# Nanobody design against a DUF3791 domain-containing protein

Target, a DUF3791 domain-containing protein from Prevotellaceae: MSKQVMDRIEYLVLLVAEFAAHNRVSEAKAYRYLNQYGALALCDKHYNVMHTLSVEENIQTLREYCQRRGGNL

Starting nanobody, numbered sequentially along the chain: QVQLQESGGGLVQAGGSLKLSCTASGLTLEYFGMGWFRQIARKKREFVASISSSDGRTNYLDSVKGRFIISRDDAKNTLYLQMNSLKPEDTAVYYCAATDFPFASTDEEDYDYWGQGTQVTVSS

Predicted complex (target, then binder):
């Protein structure tokens, strides 16, 4: 598995964990929620920009993205 | 249906100015990173300018920096490109693009929606 693929996976795991912590839900629930609303795909598509931003900026972006699509977290 | 519509292109003398507009329908630009790209004849499409929705952060192609100004008016759902000190090498079809992500990108693959383009021709 390439270093670039590992870096993307590690980054995604970080964002899911931080999203879970921010919203006071389990990581499993955060993963399912983000996946349901397409936010995991968004993170993969925009990795090159997102990994240069603060965790707070990214979590707010994911929250707003999901909310516009009907999410409640 | 999502549509981006460019306008304001045309023929202009070298050293002149034009202001391009891009009006969106079917989406609310407030949440979108926006960009301008251009297609010079027989060349691949290249990045020109981008502007983020979150903080208004901009990026410019080095050759247009200081001459072109990207701006947005989210209340009018419109993106602008003010082009000053135009040169013959700026002749191209200019495209408006939007990504459903608040931070704009210089990479055209990040953009989900594209206009049909407007021709800008700069004569010497």
């Amino acid at each position: 598995m390439s270093k670039q693929v590992m870096d993307r996976i590690e980054y995604l795991v970080l964002l899911v964990a931080e999203f879970a912590a921010h919203n006071r839900v389990s990581e499993a629930k955060a993963y399912r929620y983000l996946n349901q609303y397409g936010a995991l795909a968004l993170c993969d598509k925009h990795y090159n920009v997102m990994h240069t931003l603060s965790v707070e900026e990214n979590i707010q972006t994911l929250r707003e993205y999901c909310q516009r699509r009907g999410g409640n977290l | 249906q999502v549509q981006l519509q460019e306008s304001g292109g045309g023929l202009v003398q070298a050293g002149g100015s034009l202001k391009l507009s891009c009006t969106a329908s079917g989406l609310t630009l407030e949440y979108f990173g926006m960009g301008w790209f251009r297609q010079i004849a027989r060349k691949k499409r290249e990045f020109v300018a981008s502007i983020s929705s979150s903080d208004g952060r901009t990026n410019y192609l080095d050759s247009v920096k200081g001459r072109f100004i990207i701006s947005r008016d989210d209340a009018k759902n419109t993106l602008y490109l003010q082009m000053n000190s135009l040169k013959p090498e700026d002749t191209a079809v200019y495209y408006c693009a939007a990504t459903d992500f608040p931070f704009a990108s210089t990479d055209e693959e990040d953009y989900d929606y594209w206009g049909q383009g407007t021709q800008v021709t700069v004569s010497s």

None of these binders has been made or assayed; their structures and binding effects are computed predictions.

## 1. Glycine in place of Asp110

Binder Asp110, in CDR3, rests against target His46 and hydrogen-bonds through its backbone to target Lys45. What does removing its side chain do?

Result: Predicted binding is unchanged, so the starting design remains the current lead. Glycine cannot be placed reliably, but the tie suggests that aspartate's side chain contributes little.

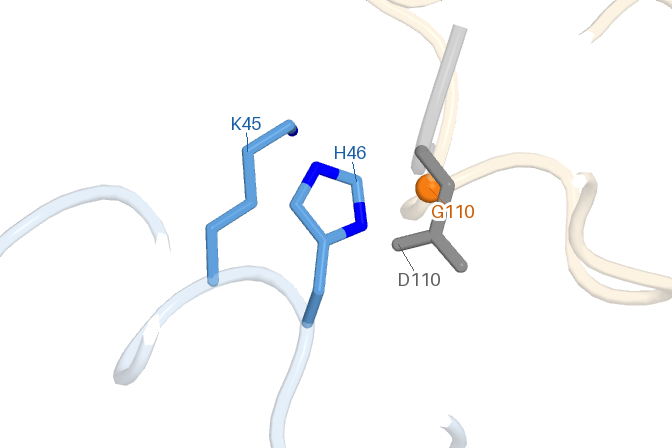
Glycine in place of Asp110 with target Lys45 and His46; close-ups show the old side chain gray, the new one orange and target residues blue. Throughout, dashed lines are the polar contacts of just the one model drawn; only those that persist from model to model count as bonds in the text.

## 2. Histidine in place of Phe101

The binder's Phe101, in CDR3, lies against target Leu42, His46, Val49, Met50 and Thr61. How does a more polar ring fare?

Result: Computed binding holds level, and the change is not kept. The binder shifts, leaving histidine on target Leu42, His46 and Tyr65. Binder Phe103 gains target Thr61, while binder Asp100 loses its salt bridge to target Arg68. A repulsion between binder Asp55 and target Glu57 also disappears, so gains and losses may cancel.

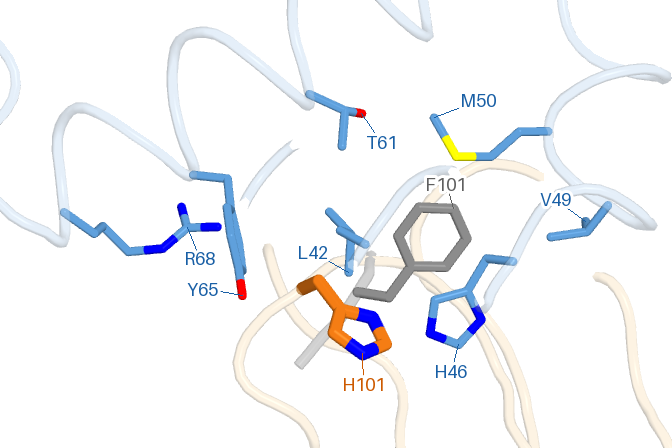
Histidine in place of Phe101, with target Leu42, His46, Val49, Met50, Thr61, Tyr65 and Arg68.

## 3. Arginine in place of Ser54

Ser54, in the binder's CDR2, has no lasting contact with the target. What happens with a long, positive side chain?

Result: Predicted binding is greatly improved, making this candidate the current lead. Arginine forms a salt bridge with target Glu64, lies along Gln60 and Thr61, and hydrogen-bonds to Thr61 and the Glu57 backbone. Binder Asp55 no longer crowds target Glu57. Arginine probably supplies the reach and charge that suit this acidic stretch of helix.

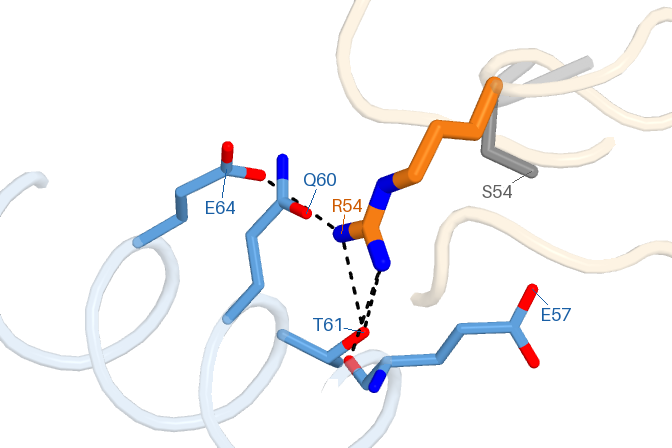
Arginine in place of Ser54, with target Glu57, Gln60, Thr61 and Glu64.

## 4. Leucine in place of Ser105

Binder Ser105, in CDR3, makes no consistent target contact. How does a hydrophobic residue do here?

Result: Computed binding goes down, and serine stays. Leucine reaches target Val49, but that added contact does not explain the decline.

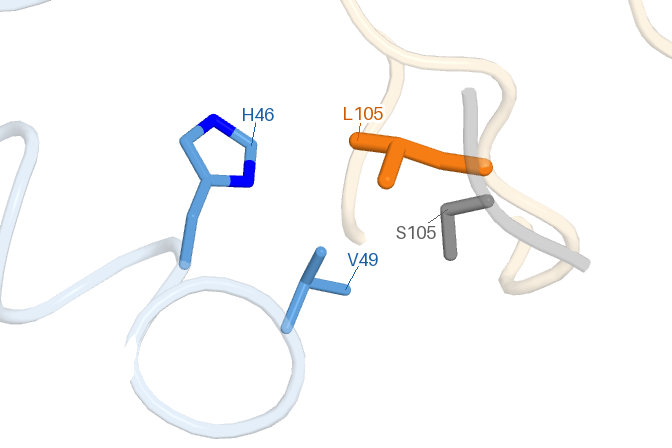
Leucine in place of Ser105, with target His46 and Val49.

## 5. Tyrosine in place of Phe32

The binder's Phe32, in CDR1, only grazes target Arg68. What does adding a hydroxyl do?

Result: Predicted binding is reduced, and the change is dropped. Tyrosine meets target Arg68 just as lightly, so the contacts offer no explanation.

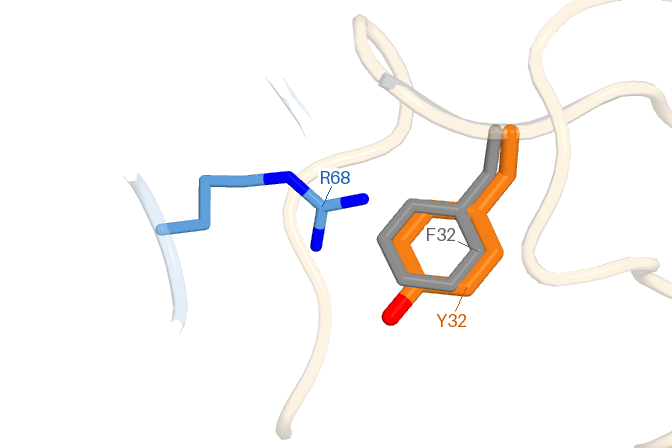
Tyrosine in place of Phe32, with target Arg68.

## 6. Serine in place of Tyr31

Binder Tyr31, also in CDR1, leans on target Arg68. How does a small polar residue compare?

Result: Computed binding goes down, so tyrosine is retained. Serine scarcely reaches target Arg68, probably lacking the broad surface that a ring offers an arginine side chain.

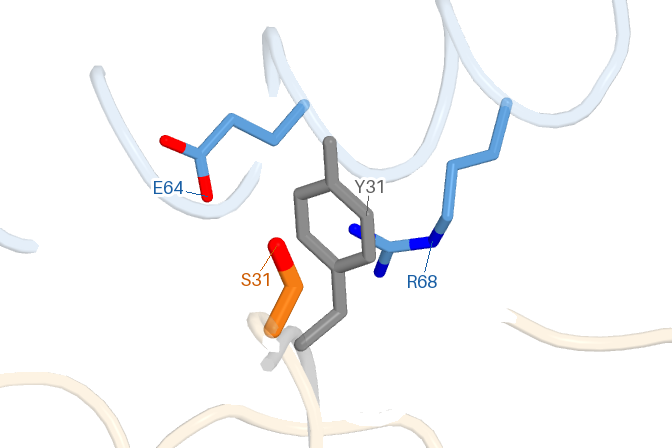
Serine in place of Tyr31, with target Glu64 and Arg68.

## 7. Tyrosine in place of Phe103

In the current lead, CDR3 residue Phe103 sits against Leu53 in a target loop. What follows when its ring gains a hydroxyl?

Result: Predicted binding is improved, and this candidate becomes the current lead. Tyrosine contacts target Val49, Leu53 and Glu57 and hydrogen-bonds to Glu57, although binder Asp110 slips off target His46. A ring with a polar tip seems suited to this boundary between hydrophobic and acidic surface.

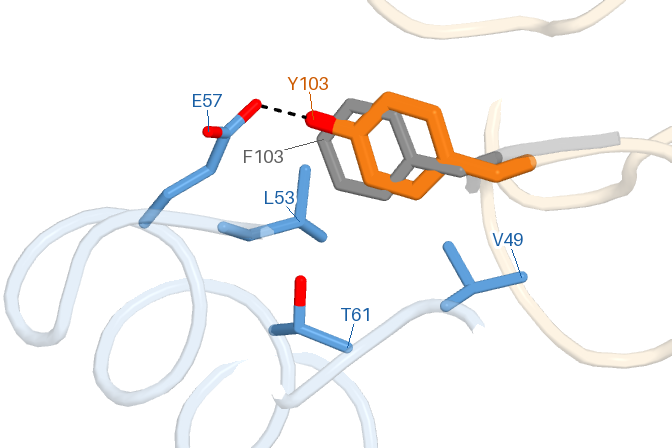
Tyrosine in place of Phe103, with target Val49, Leu53, Glu57 and Thr61.

## 8. Glutamate in place of Asp100

Binder Asp100, in CDR3, rests on target Tyr65 and forms salt bridges with Arg68 and Arg69. What does a longer acid do?

Result: Computed binding goes down sharply, and aspartate stays. Glutamate keeps the same partners, but binder Tyr103 loses target Val49. The extra carbon may displace the loop, though the contacts hardly account for so large a drop.

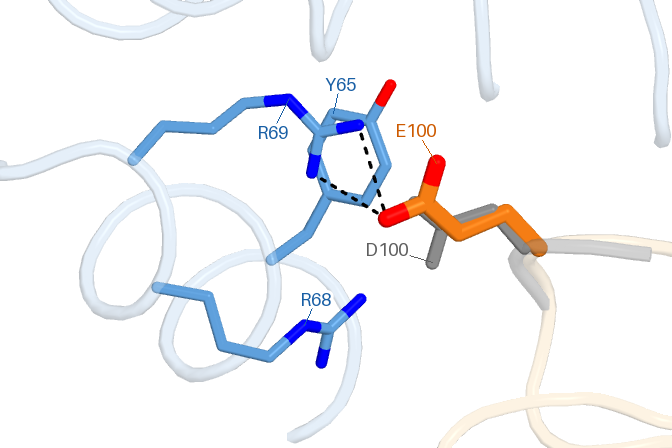
Glutamate in place of Asp100, with target Tyr65, Arg68 and Arg69.

## 9. Glycine in place of Tyr103

The binder's Tyr103 covers target Val49, Leu53 and Glu57, hydrogen-bonding to the last. What happens without its side chain?

Result: Predicted binding is greatly reduced, and the candidate is discarded. Glycine holds no steady contact, and binder Asp100 leaves target Tyr65, Arg68 and Arg69 for Lys45. Binder Arg57 now pairs with target Glu57, but that does not compensate. The ring probably helps keep CDR3 in position.

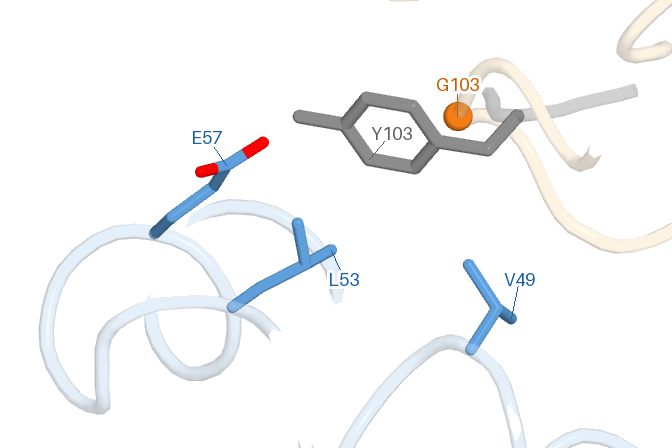
Glycine in place of Tyr103, with target Val49, Leu53 and Glu57.

## 10. Valine in place of Phe101

Binder Phe101 still spans target Leu42, His46, Val49, Met50 and Thr61. How does a short, branched hydrophobic residue fare?

Result: Computed binding goes down steeply, so phenylalanine remains. Valine misses target Val49, as does binder Tyr103. Despite some new contacts nearby, binder Asp100 loses its salt bridge to target Arg69, and binder Asp110 its backbone bond to target Lys45. Since histidine was tolerated, a flat ring may matter more than hydrophobicity alone.

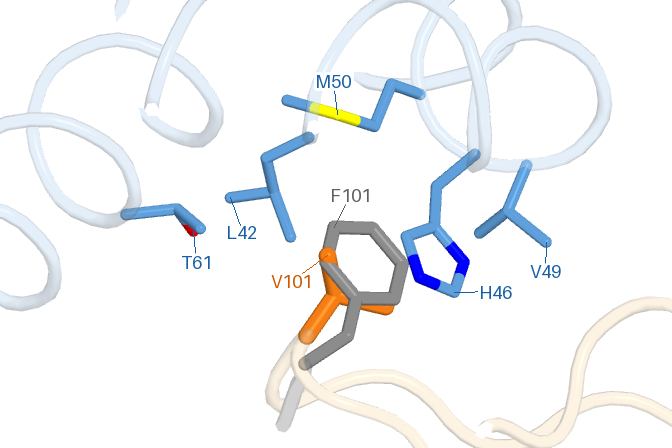
Valine in place of Phe101, with target Leu42, His46, Val49, Met50 and Thr61.

## 11. Asparagine in place of Asp100

Binder Asp100 lies on target Tyr65 and pairs with Arg68 and Arg69. What does a neutral residue of similar size do?

Result: Predicted binding is much reduced, and the change is rejected. Asparagine keeps target Tyr65 and hydrogen-bonds to Arg68, but both salt bridges vanish. Taken with glutamate, this suggests that charge and length both matter.

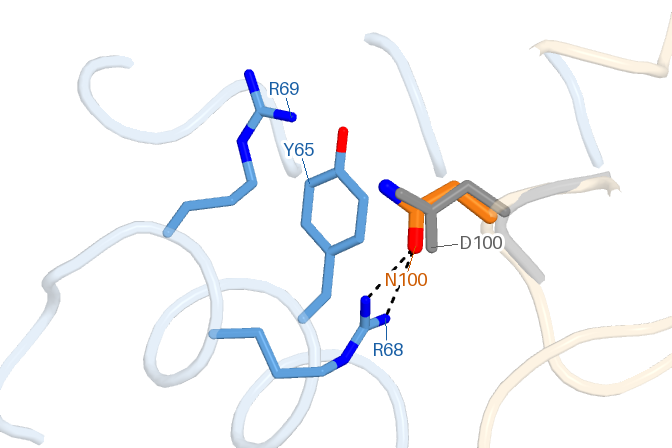
Asparagine in place of Asp100, with target Tyr65, Arg68 and Arg69.

## 12. Tryptophan in place of Asp112

Asp112, in the binder's CDR3, forms a salt bridge with target Lys45. How does a large aromatic residue compare?

Result: Computed binding goes down by a wide margin, and aspartate is kept. Tryptophan's placement is uncertain, so lost charge and added bulk are both possible causes.

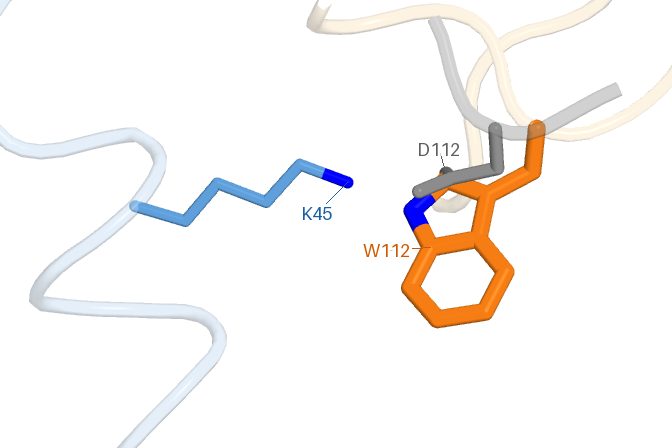
Tryptophan in place of Asp112, with target Lys45.

## 13. Leucine in place of Asp110

In the current lead, Asp110 meets the target only through a backbone hydrogen bond to Lys45. What does a nonpolar side chain do?

Result: Computed binding goes up, and this candidate takes over as the current lead. Leucine preserves the backbone bond and nestles against target Lys45 and His46. It probably gains by covering lysine's carbon chain and histidine's ring, which glycine could not do.

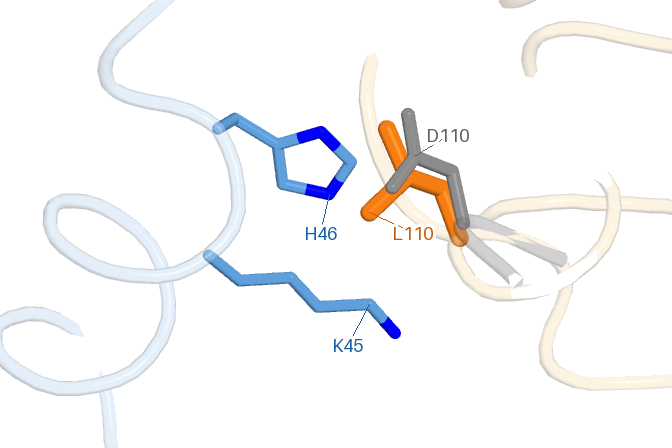
Leucine in place of Asp110, with target Lys45 and His46.

## 14. Valine in place of Phe101, alongside Leu110

Binder Phe101 retains target Leu42, His46, Val49, Met50 and Thr61. How does valine fare in this background?

Result: Predicted binding is again greatly reduced, and the change is dropped. Valine misses target Val49 and Met50. Binder Phe32 replaces Tyr31 against target Arg68, binder Asp100 loses target Arg69, and binder Arg54 loses its bond to the target Glu57 backbone. An underfilled site plausibly unsettles the surrounding loops.

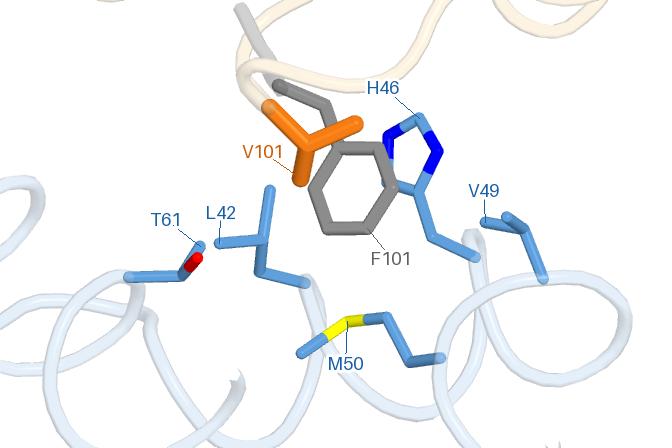
Valine in place of Phe101, with target Leu42, His46, Val49, Met50 and Thr61.

## 15. Tryptophan in place of Phe32

Binder Phe32 just brushes target Arg68. What does a larger ring do?

Result: Computed binding goes down, so phenylalanine stays. Tryptophan gets no better hold on target Arg68, and binder Arg54 loses its bond to the target Glu57 backbone. Like tyrosine, it may be too large for its surroundings within the nanobody.

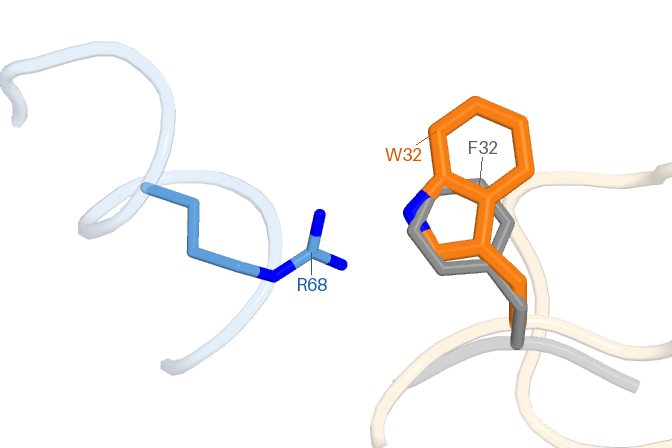
Tryptophan in place of Phe32, with target Arg68.

## 16. Glutamate in place of Asp100, alongside Leu110

Binder Asp100 still engages target Tyr65, Arg68 and Arg69. How does glutamate perform in the current lead?

Result: Predicted binding is reduced, less severely than before, and aspartate remains. Glutamate preserves those contacts, but binder Arg54 loses its bond to the target Glu57 backbone. Again, the extra length may be accommodated at another contact's expense.

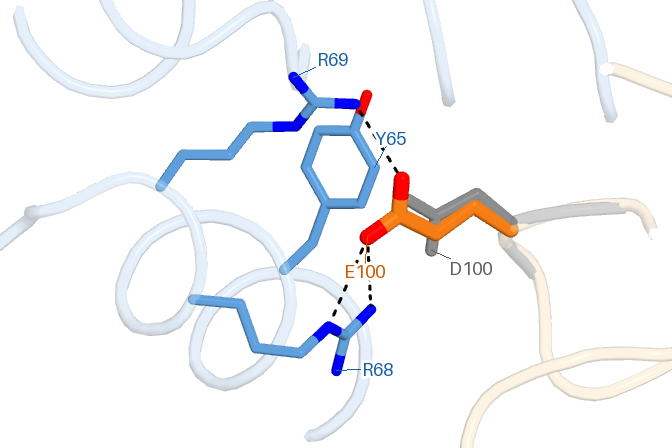
Glutamate in place of Asp100, with target Tyr65, Arg68 and Arg69.

## 17. Histidine in place of Arg54

Binder Arg54 now forms salt bridges with target Glu57 and Glu64, lies along Gln60 and Thr61, and hydrogen-bonds to Thr61 and the Glu57 backbone. What does histidine do here?

Result: Computed binding goes down, and arginine is retained. Histidine only skims target Glu64. Shorter and mostly neutral, it probably cannot bridge the two glutamates.

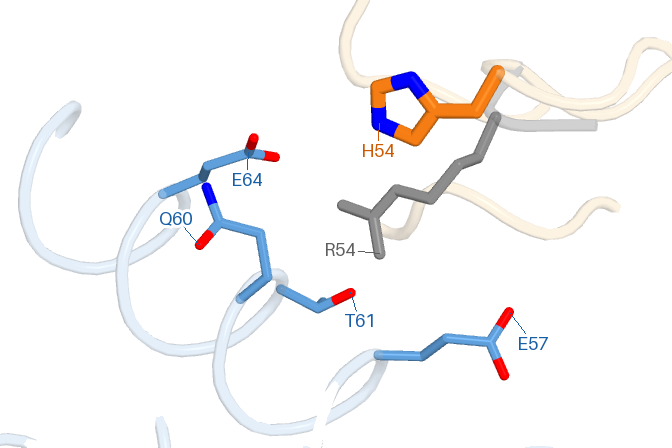
Histidine in place of Arg54, with target Glu57, Gln60, Thr61 and Glu64.

## The best design

Carrying Arg54, Tyr103 and Leu110, the best design has a confidently modelled interface and greatly improved predicted binding over the start.

Its sequence: QVQLQESGGGLVQAGGSLKLSCTASGLTLEYFGMGWFRQIARKKREFVASISSRDGRTNYLDSVKGRFIISRDDAKNTLYLQMNSLKPEDTAVYYCAATDFPYASTDEELYDYWGQGTQVTVSS

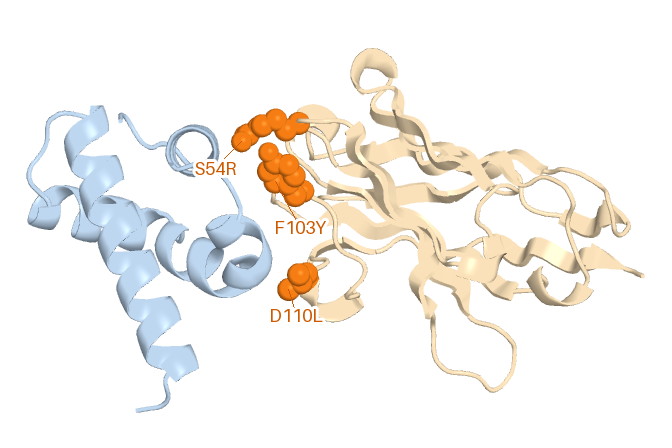
The whole final complex, with the target pale blue, the binder pale orange and side chains that differ from the start as orange spheres.

## What this target wants

The predictions favor a ring at binder position 101 over the largely hydrophobic patch around target Leu42, Val49 and Met50, with tyrosine at 103 extending to target Leu53 and Glu57. Around these, they favor complementary charges: binder Arg54 for target Glu57 and Glu64, the short acid Asp100 for target Arg68 and Arg69, and Asp112 for target Lys45. Binder Tyr31 adds a ring against target Arg68, and Leu110 adds nonpolar contact with target Lys45 and His46.

In the binder, the predictions argue against shrinking 31 or 103, using valine at 101, lengthening or neutralizing Asp100, enlarging Phe32, and placing histidine at 54, leucine at 105 or tryptophan at 112.